Student: The target is a bacterial GCN5-related N-acetyltransferase: MTTIAQTDRLTIRSWIPEEDAESAFQIYSDPEVTRFIKTKTTSTEDAIKLLQRWVILSTQLNGGGFWAVVSKATPEILGTIILIPLRDEAEQWTQDYEIGWHLKKSAWGNGYATEAARAILNYGFNILKLPTIYSVARPENTTSIRVMQRLNMIPIGRTHKYYKMELEMFKLGKLT

The starting minibinder has 79 residues: SEDDEYKEDYISLLQMYLEYRRNRNNEEGRAKEEAQLEIIKRVLRSMNRIMGFKDEQIDKFLKLSDEELEKYIEELRKQ

This is the structural model for those sequences.
């Protein structure tokens, strides 16, 4: 288990596929959680395979990854936070890192996405030395866009450059 | 298909296991290599359990020589 960051209420750590699979299944089998993302699971075995893939990918992303967001108080898994390179139209990794989050529905409305994202922005800027971090969302995903706004990310318009879809795009630069 | 993607992930992870194991023996960046090797081994154990292997079989599998693992990877690709 590798801890990436901690906050007052959260631990952000690498996924542990077999141990975390039931929690991941509950998150990614909920259509309200998966409404704007491709990730879905139909069984605990699907969830194990998803988490195995995420751990494998995370070893290849130069300190980026897909990580579990865990409550310190109840020690339950609340969702995923990501810091990964965006893929272009040819599905090639770019040098432009995105931050994103998927929280289970029961965790919404508690400021957890914003809290986790602040910790991962600090990690990306100060540990990984990234000059800029982006976030993207479907225009209809107003909940995620509000998180980007709370993070003081700067809107830079709509794009079709990534994931073959129209996305609202935000960025944040490292403070001098 | 999803089964084909899983097989490709498994083969990729076996190749990474061989690469990191070899690099550790060559003393290149040992601390970083040890941490990544442990992550790779954990995921390989998990994948082999899904395939129906017992822990004792998995332990023996992870101790196979480079040549034996290379042969196994080659055989997987023929399937």
């Amino acid at each position: 288990m590798t801890t990436i960051a901690q906050t007052d209420r959260l631990t952000i750590r690498s996924w542990i596929p077999e141990e975390d699979a039931e929690s991941a299944f509950q998150i990614y089998s909920d259509p309200e959680v998966t409404r704007f993302i491709k990730t879905k699971t139909t069984s605990t075995e699907d969830a194990i395979k998803l988490l195995q893939r995420w751990v494998i990918l995370s070893t290849q992303l130069n300190g980026g990854g897909f990580w579990a967001v865990v409550s310190k108080a109840t020690p339950e898994i609340l969702g995923t936070i990501i810091l990964i390179p965006l893929r272009d139209e040819a599905e090639q990794w770019t040098q432009d890192y995105e931050i994103g989050w998927h929280l289970k529905k029961s965790a919404w409305g508690n400021g957890y996405a914003t809290e986790a994202a602040r910790a991962i922005l600090n990690y990306g800027f100060n540990i990984l030395k990234l000059p800029t971090i982006y976030s993207v969302a479907r225009p209809e995903n107003t909940t995620s866009i509000r998180v980007m706004q709370r993070l003081n990310m700067i809107p830079i318009g709509r794009t079709h450059k990534y994931y073959k879809m129209e996305l609202e795009m935000f960025k944040l630069g490292k403070l001098t | 298909s999803e089964d084909d993607e899983y097989k490709e992930d498994y083969i990729s992870l076996l190749q990474m296991y061989l690469e990191y194991r070899r690099n550790r023996n060559n003393e290149e960046g040992r601390a970083k290599e040890e941490a990544q090797l442990e992550i790779i081994k954990r995921v390989l154990r998990s994948m082999n359990r899904i395939m129906g292997f017992k822990d004792e079989q998995i332990d023996k599998f992870l101790k196979l020589s480079d040549e034996e693992l290379e042969k196994y990877i080659e055989e997987l690709r023929k399937q």

Where do they meet?

Tutor: Binder helices 1 and 2 face a target helix running from Glu45 to Gln60, plus a patch at Ile16, Pro17 and Glu18. All structures and binding outcomes here are computed, not measured.

Student: What do p.Asp9Glu and p.Leu13Lys do in binder helix 1?

Tutor: The variant is predicted to bind more weakly, with no reliable pose. Asp9 forms a salt bridge with target Arg53, and Leu13 rests on target Ile56. Lysine's charge may suit that hydrophobic neighbor poorly.

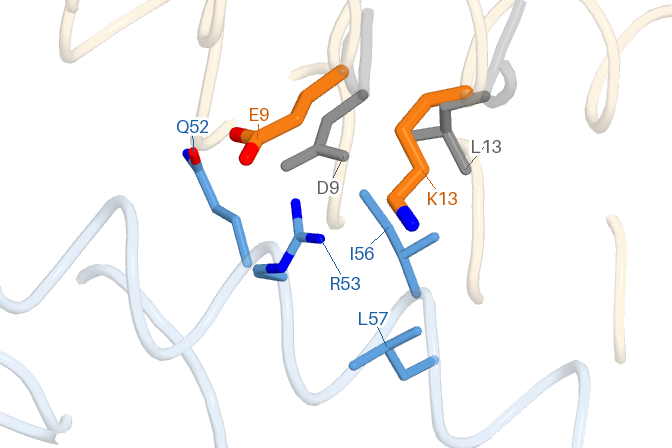
p.Asp9Glu and p.Leu13Lys overlaid on the earlier pose near Arg53 and Ile56, with old side chains gray, new ones orange and target residues blue. Only one of the repeated predictions is pictured each time, with dashes for its possible hydrogen bonds; the text follows the consensus of the predictions, so the two can differ.

Student: And p.Ile39Gly with p.Arg49Tyr, in helix 2?

Tutor: A predicted loss, with uncertain placement. Ile39 only grazes the target, but Arg49 pairs with target Glu18. Tyrosine lacks that charge, and glycine may loosen the helix.

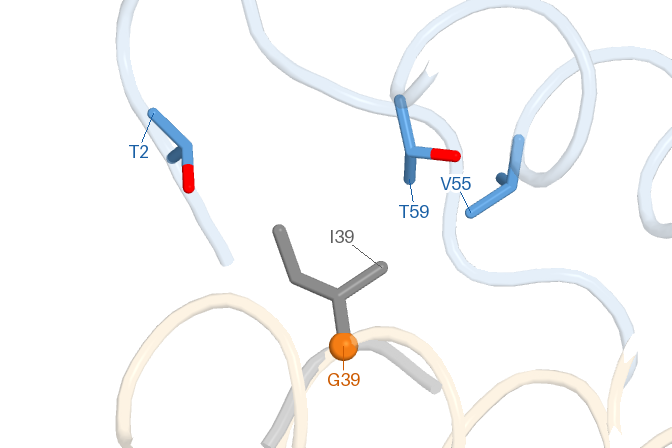
p.Ile39Gly overlaid on the earlier pose near target Val55 and Thr59.

Student: What about p.Arg42Tyr and p.Ile50Val?

Tutor: The modelled interface improves greatly, making this the template, the design that further replacements build on. Arg42 hardly reaches the target, whereas Tyr42 lies against its Pro17, a good partner for aromatic rings. Position 50 shifts from target Ile48 and Lys49 to Glu45, and binder Gln36 gains a hydrogen bond to target Thr59's backbone. Either replacement could be responsible.

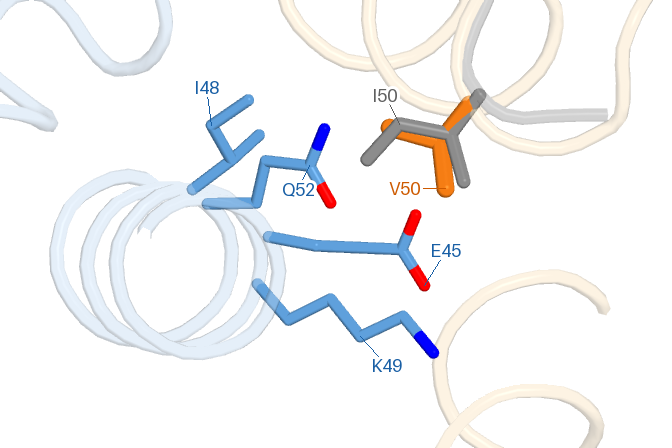
p.Ile50Val beside target Glu45, Ile48 and Lys49.

Student: How do p.Tyr20Lys and p.Ile39Pro fare?

Tutor: They come out about level in the prediction, so the template stays. Neither residue at 20 makes lasting contact, and proline touches target Thr59 as isoleucine does. Binder Glu2 leaves target Asp46's like charge, but some packing by binder Tyr6 and Ser46 goes.

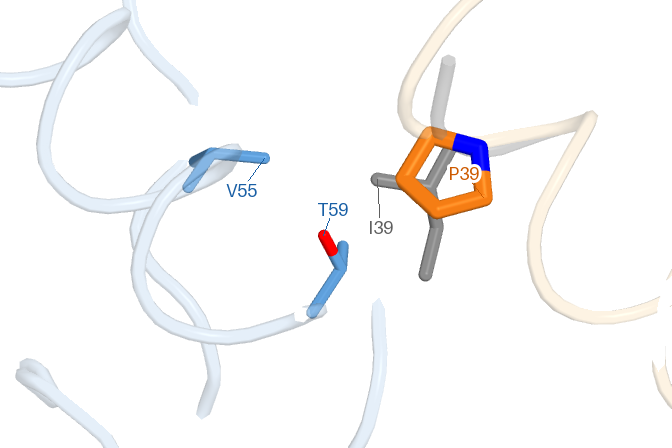
p.Ile39Pro beside target Val55 and Thr59.

Student: And p.Met47Gln with p.Val50Ala?

Tutor: That variant falls far behind in the prediction and has no dependable pose. Met47 packs against target Gln52, and Val50 against target Glu45. A more polar residue and a smaller one may cover them less well.

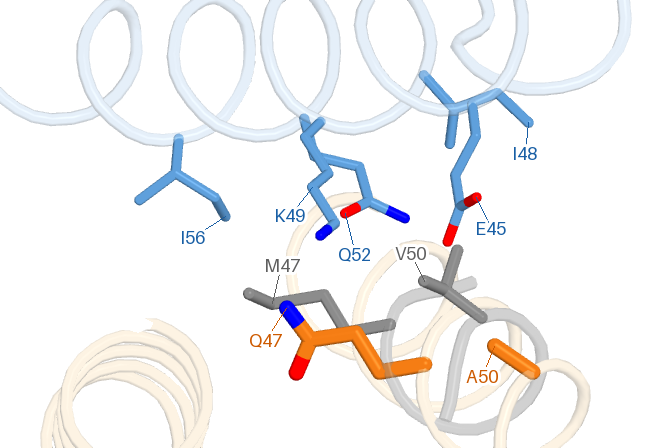
p.Met47Gln and p.Val50Ala near target Glu45 and Gln52.

Student: What happens with p.Leu13Trp and p.Gln36Tyr?

Tutor: A large predicted loss, with the pose in doubt. Bulky rings may not fit where Leu13 meets target Ile56 and Gln36 meets target Thr59.

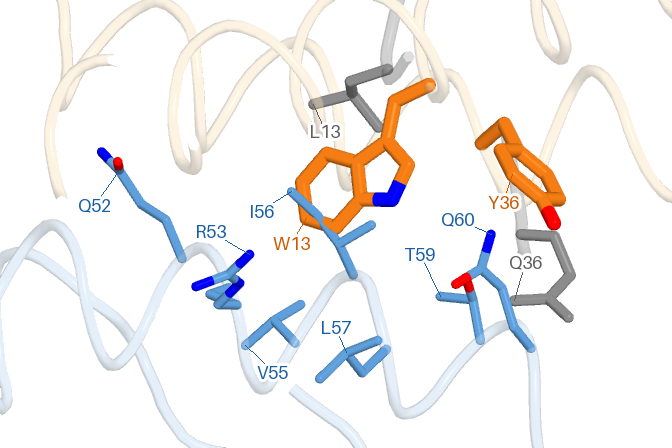
p.Leu13Trp and p.Gln36Tyr overlaid on the earlier pose near target Ile56 and Thr59.

Student: And p.Leu13Val with p.Ile39Pro?

Tutor: This variant is predicted to bind more tightly and becomes the template. Val13 and Pro39 keep their predecessors' contacts with target Ile56 and Thr59, while binder Tyr42 also reaches target Ile16. Binder Glu2 leaves target Asp46, though Gln36's hydrogen bond and Val50's packing disappear. Since Pro39 brought no predicted gain alongside Lys20, the smaller valine may be what helps.

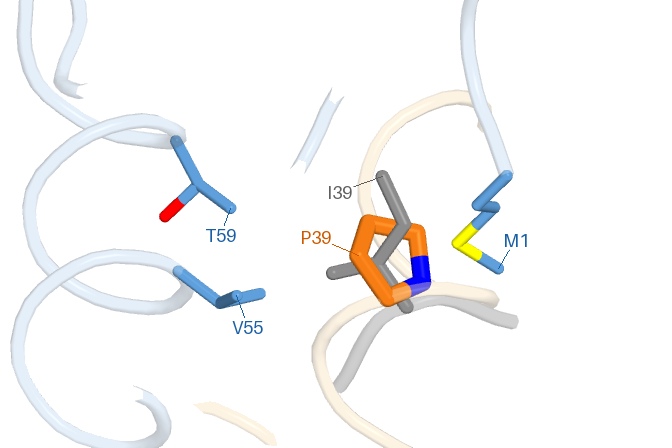
p.Ile39Pro beside target Met1, Val55 and Thr59.

Student: What about p.Val50Gln with p.Ile58Gly, in helix 3?

Tutor: The modelled interface deteriorates. Gln50 hydrogen-bonds to target Glu45, which Val50 only brushes, and position 58 has no lasting contact either way. The contacts don't explain this; glycine might destabilize helix 3.

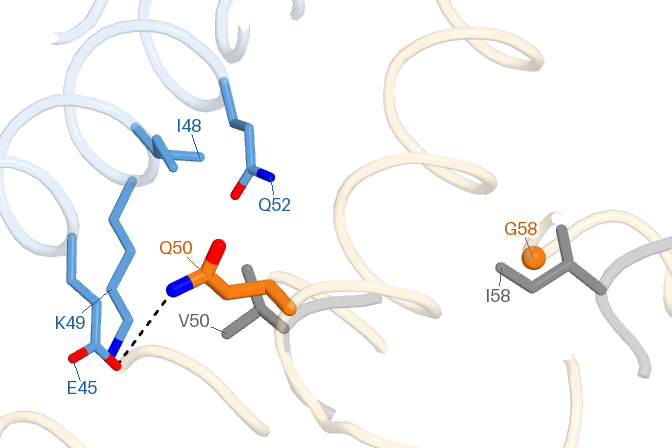
p.Val50Gln and p.Ile58Gly, with target Glu45 and Lys49 drawn.

Student: How about p.Tyr6Glu and p.Met47Leu?

Tutor: Predicted binding is much weaker, and no trustworthy pose emerges. Tyr6 packs along target Lys49 and hydrogen-bonds to target Gln52, which Met47 also touches. Glutamate lacks the ring, and branched leucine may fit differently from flexible methionine.

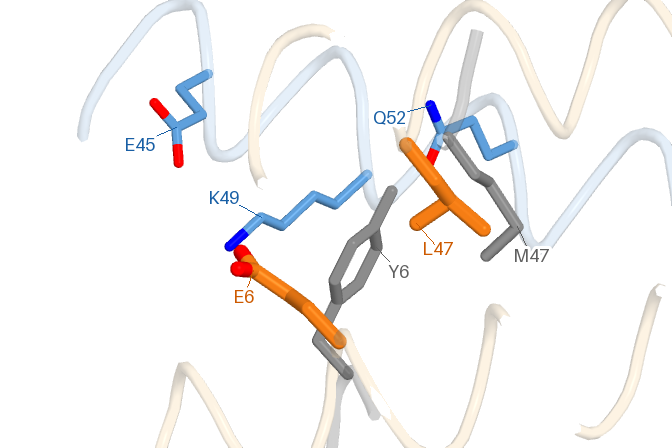
p.Tyr6Glu and p.Met47Leu overlaid on the earlier pose near target Lys49 and Gln52.

Student: And p.Tyr6Thr with p.Glu38Pro?

Tutor: Another large predicted loss, without a clear pose. Threonine is probably too short to stand in for Tyr6. Glu38 makes no lasting contact, but proline could distort helix 2.

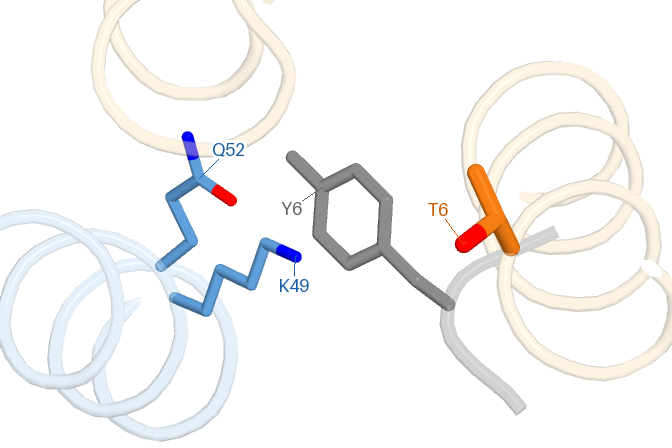
p.Tyr6Thr overlaid on the earlier pose near target Lys49 and Gln52.

Student: What do p.Asp9Asn and p.Tyr42Phe do?

Tutor: The modelled interface deteriorates sharply. Neutral Asn9 gives up the salt bridge and scarcely touches target Arg53. Phe42 still covers target Ile16 and Pro17, which points toward position 9, though the missing hydroxyl could also matter.

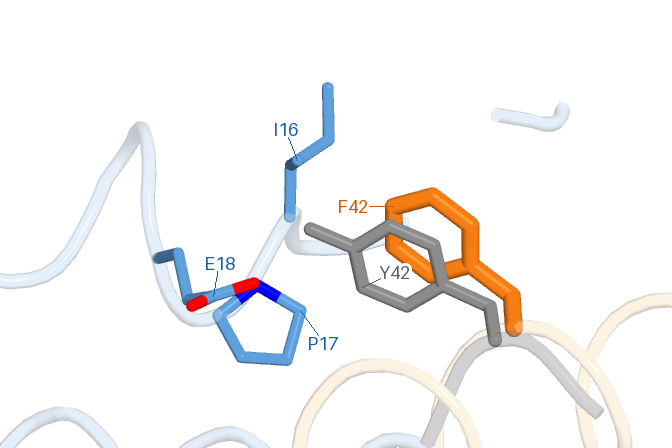
p.Tyr42Phe beside target Ile16 and Pro17.

Student: And p.Glu38Gln with p.Met47His?

Tutor: They come out far behind in the prediction, with placement unresolved. As Glu38 has no regular partner, the likelier cause is a rigid, polar ring replacing Met47 against target Gln52.

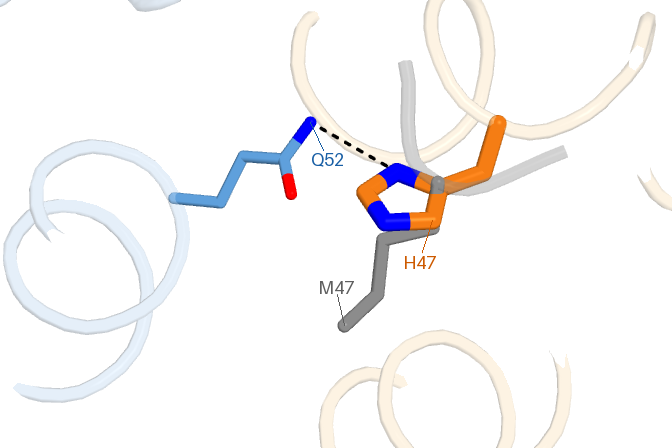
p.Met47His beside target Gln52.

Student: What about p.Tyr6Ala and p.Pro39Ser?

Tutor: This variant is predicted to bind much more weakly. Ala6 loses tyrosine's contacts with target Lys49 and Gln52, and Ser39 only skims target Thr59. Binder Ser46 also stops packing on Gln52. Binder Gln36 regains its hydrogen bond, apparently too little to compensate.

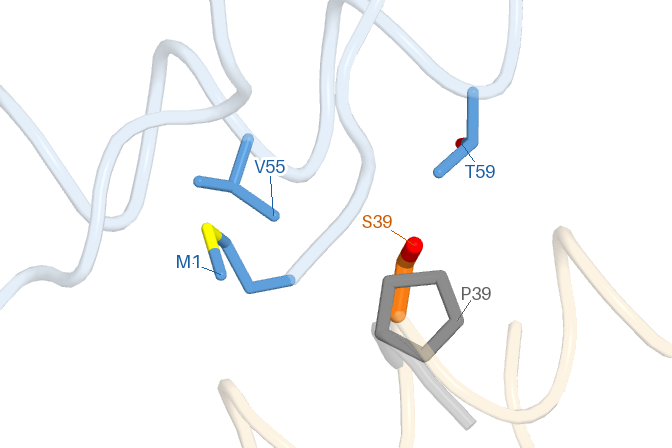
p.Pro39Ser beside target Val55 and Thr59.

Student: And p.Tyr6His with p.Met47Tyr?

Tutor: The predicted loss is large and the pose unreliable. Both original residues contact target Gln52; histidine may fall short of it, while tyrosine at 47 may crowd it.

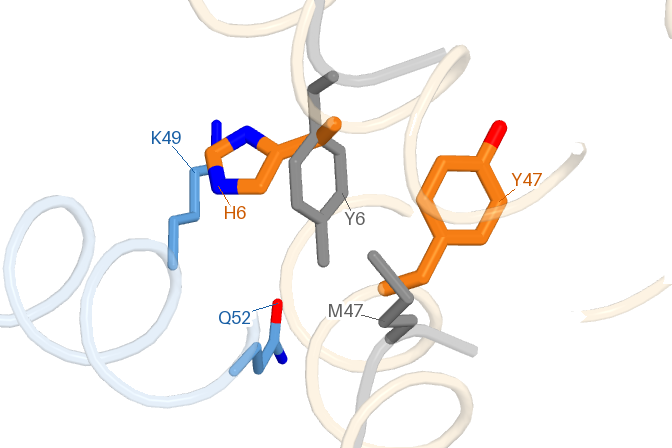
p.Tyr6His and p.Met47Tyr overlaid on the earlier pose near target Lys49 and Gln52.

Student: How do p.Met16Tyr and p.Tyr42His fare?

Tutor: Far behind in the prediction. Tyr16 keeps methionine's contact with target Gln60 and adds hydrogen bonds to target Thr59, but leaves target Ile56. His42 only grazes target Ile16 and Pro17, and binder Pro39 loses Thr59. The new hydrogen bonds seemingly cannot repay the lost packing.

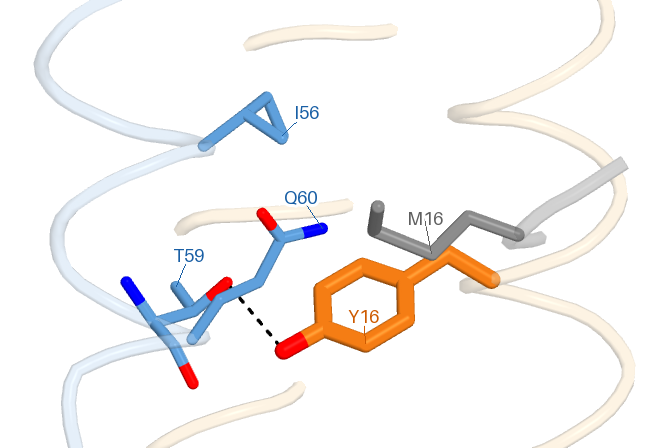
p.Met16Tyr beside target Ile56, Thr59 and Gln60.

Student: What about p.Tyr42Glu and p.Val43Ile?

Tutor: The modelled interface deteriorates greatly. Glu42 abandons target Ile16 and Pro17, perhaps because its charge suits neither them nor nearby Glu18. Ile43 keeps target Val55 and Ile56 but trades Gln52 for Pro17. Binder Met16, Pro39 and Ser46 lose some packing, although Ser46 gains a hydrogen bond to Glu18.

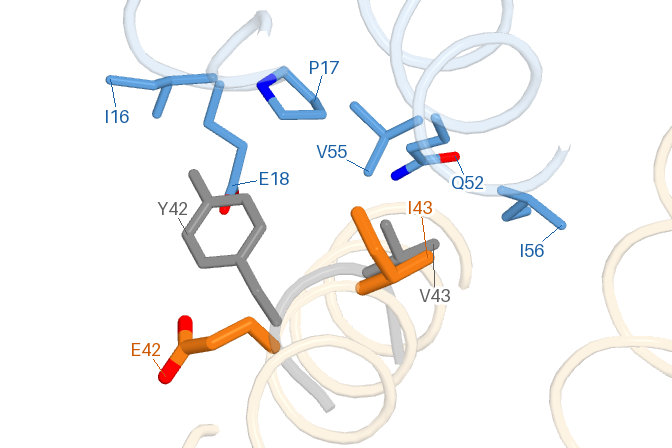
p.Tyr42Glu and p.Val43Ile near target Ile16, Pro17, Val55 and Ile56.

Student: And p.Asp9Tyr with p.Glu33Tyr?

Tutor: A predicted gain, so both are kept. Tyr9 exchanges the salt bridge for packing on target Arg53 and Ile56; a ring can lie along arginine while covering a hydrophobic neighbor. Binder Val50 regains target Glu45, while Pro39 loses Thr59. Position 33, in helix 2, makes no lasting contact before or after, so Tyr9 is the likelier cause.

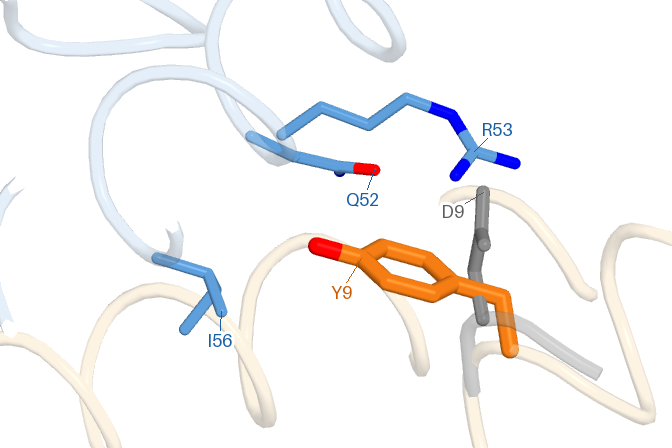
p.Asp9Tyr beside target Arg53 and Ile56.

Student: Which design is best overall?

Tutor: That one, which comes out far ahead of the start in the prediction, with a confidently modelled interface. It carries p.Asp9Tyr, p.Leu13Val, p.Glu33Tyr, p.Ile39Pro, p.Arg42Tyr and p.Ile50Val: SEDDEYKEYYISVLQMYLEYRRNRNNEEGRAKYEAQLEPIKYVLRSMNRVMGFKDEQIDKFLKLSDEELEKYIEELRKQ

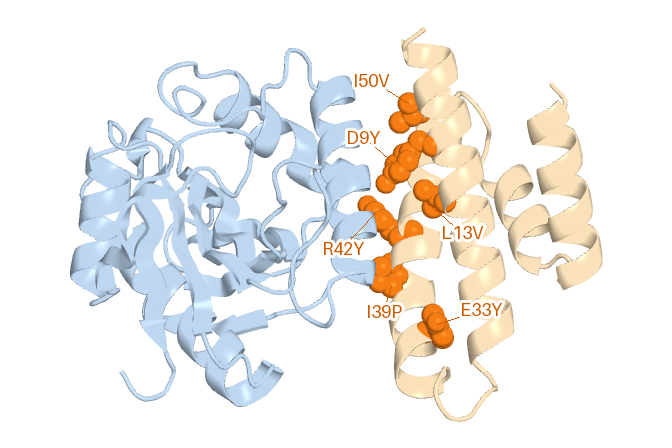
The final complex, with the target pale blue, the binder pale orange and changed side chains as orange spheres.

Student: So what does this target want from a binder?

Tutor: The predictions favor broad packing, though the paired replacements leave individual contributions uncertain. They favor tyrosines at binder positions 6, 9 and 42, facing target Lys49 and Gln52, Arg53 and Ile56, and Ile16 and Pro17, respectively. Modest hydrophobic side chains, binder Val13, Met16 and Val43, surround target Ile56. Binder Met47 and the small, hydrogen-bonding Ser46 meet target Gln52. At the edges, binder Arg49 pairs with target Glu18, Val50 touches Glu45, and Gln36 rests on Thr59.

They disfavor replacing Tyr6 or Met47, bulk or charge at 13, histidine or glutamate at 42, glycine within the helices, and giving up packing for extra hydrogen bonds.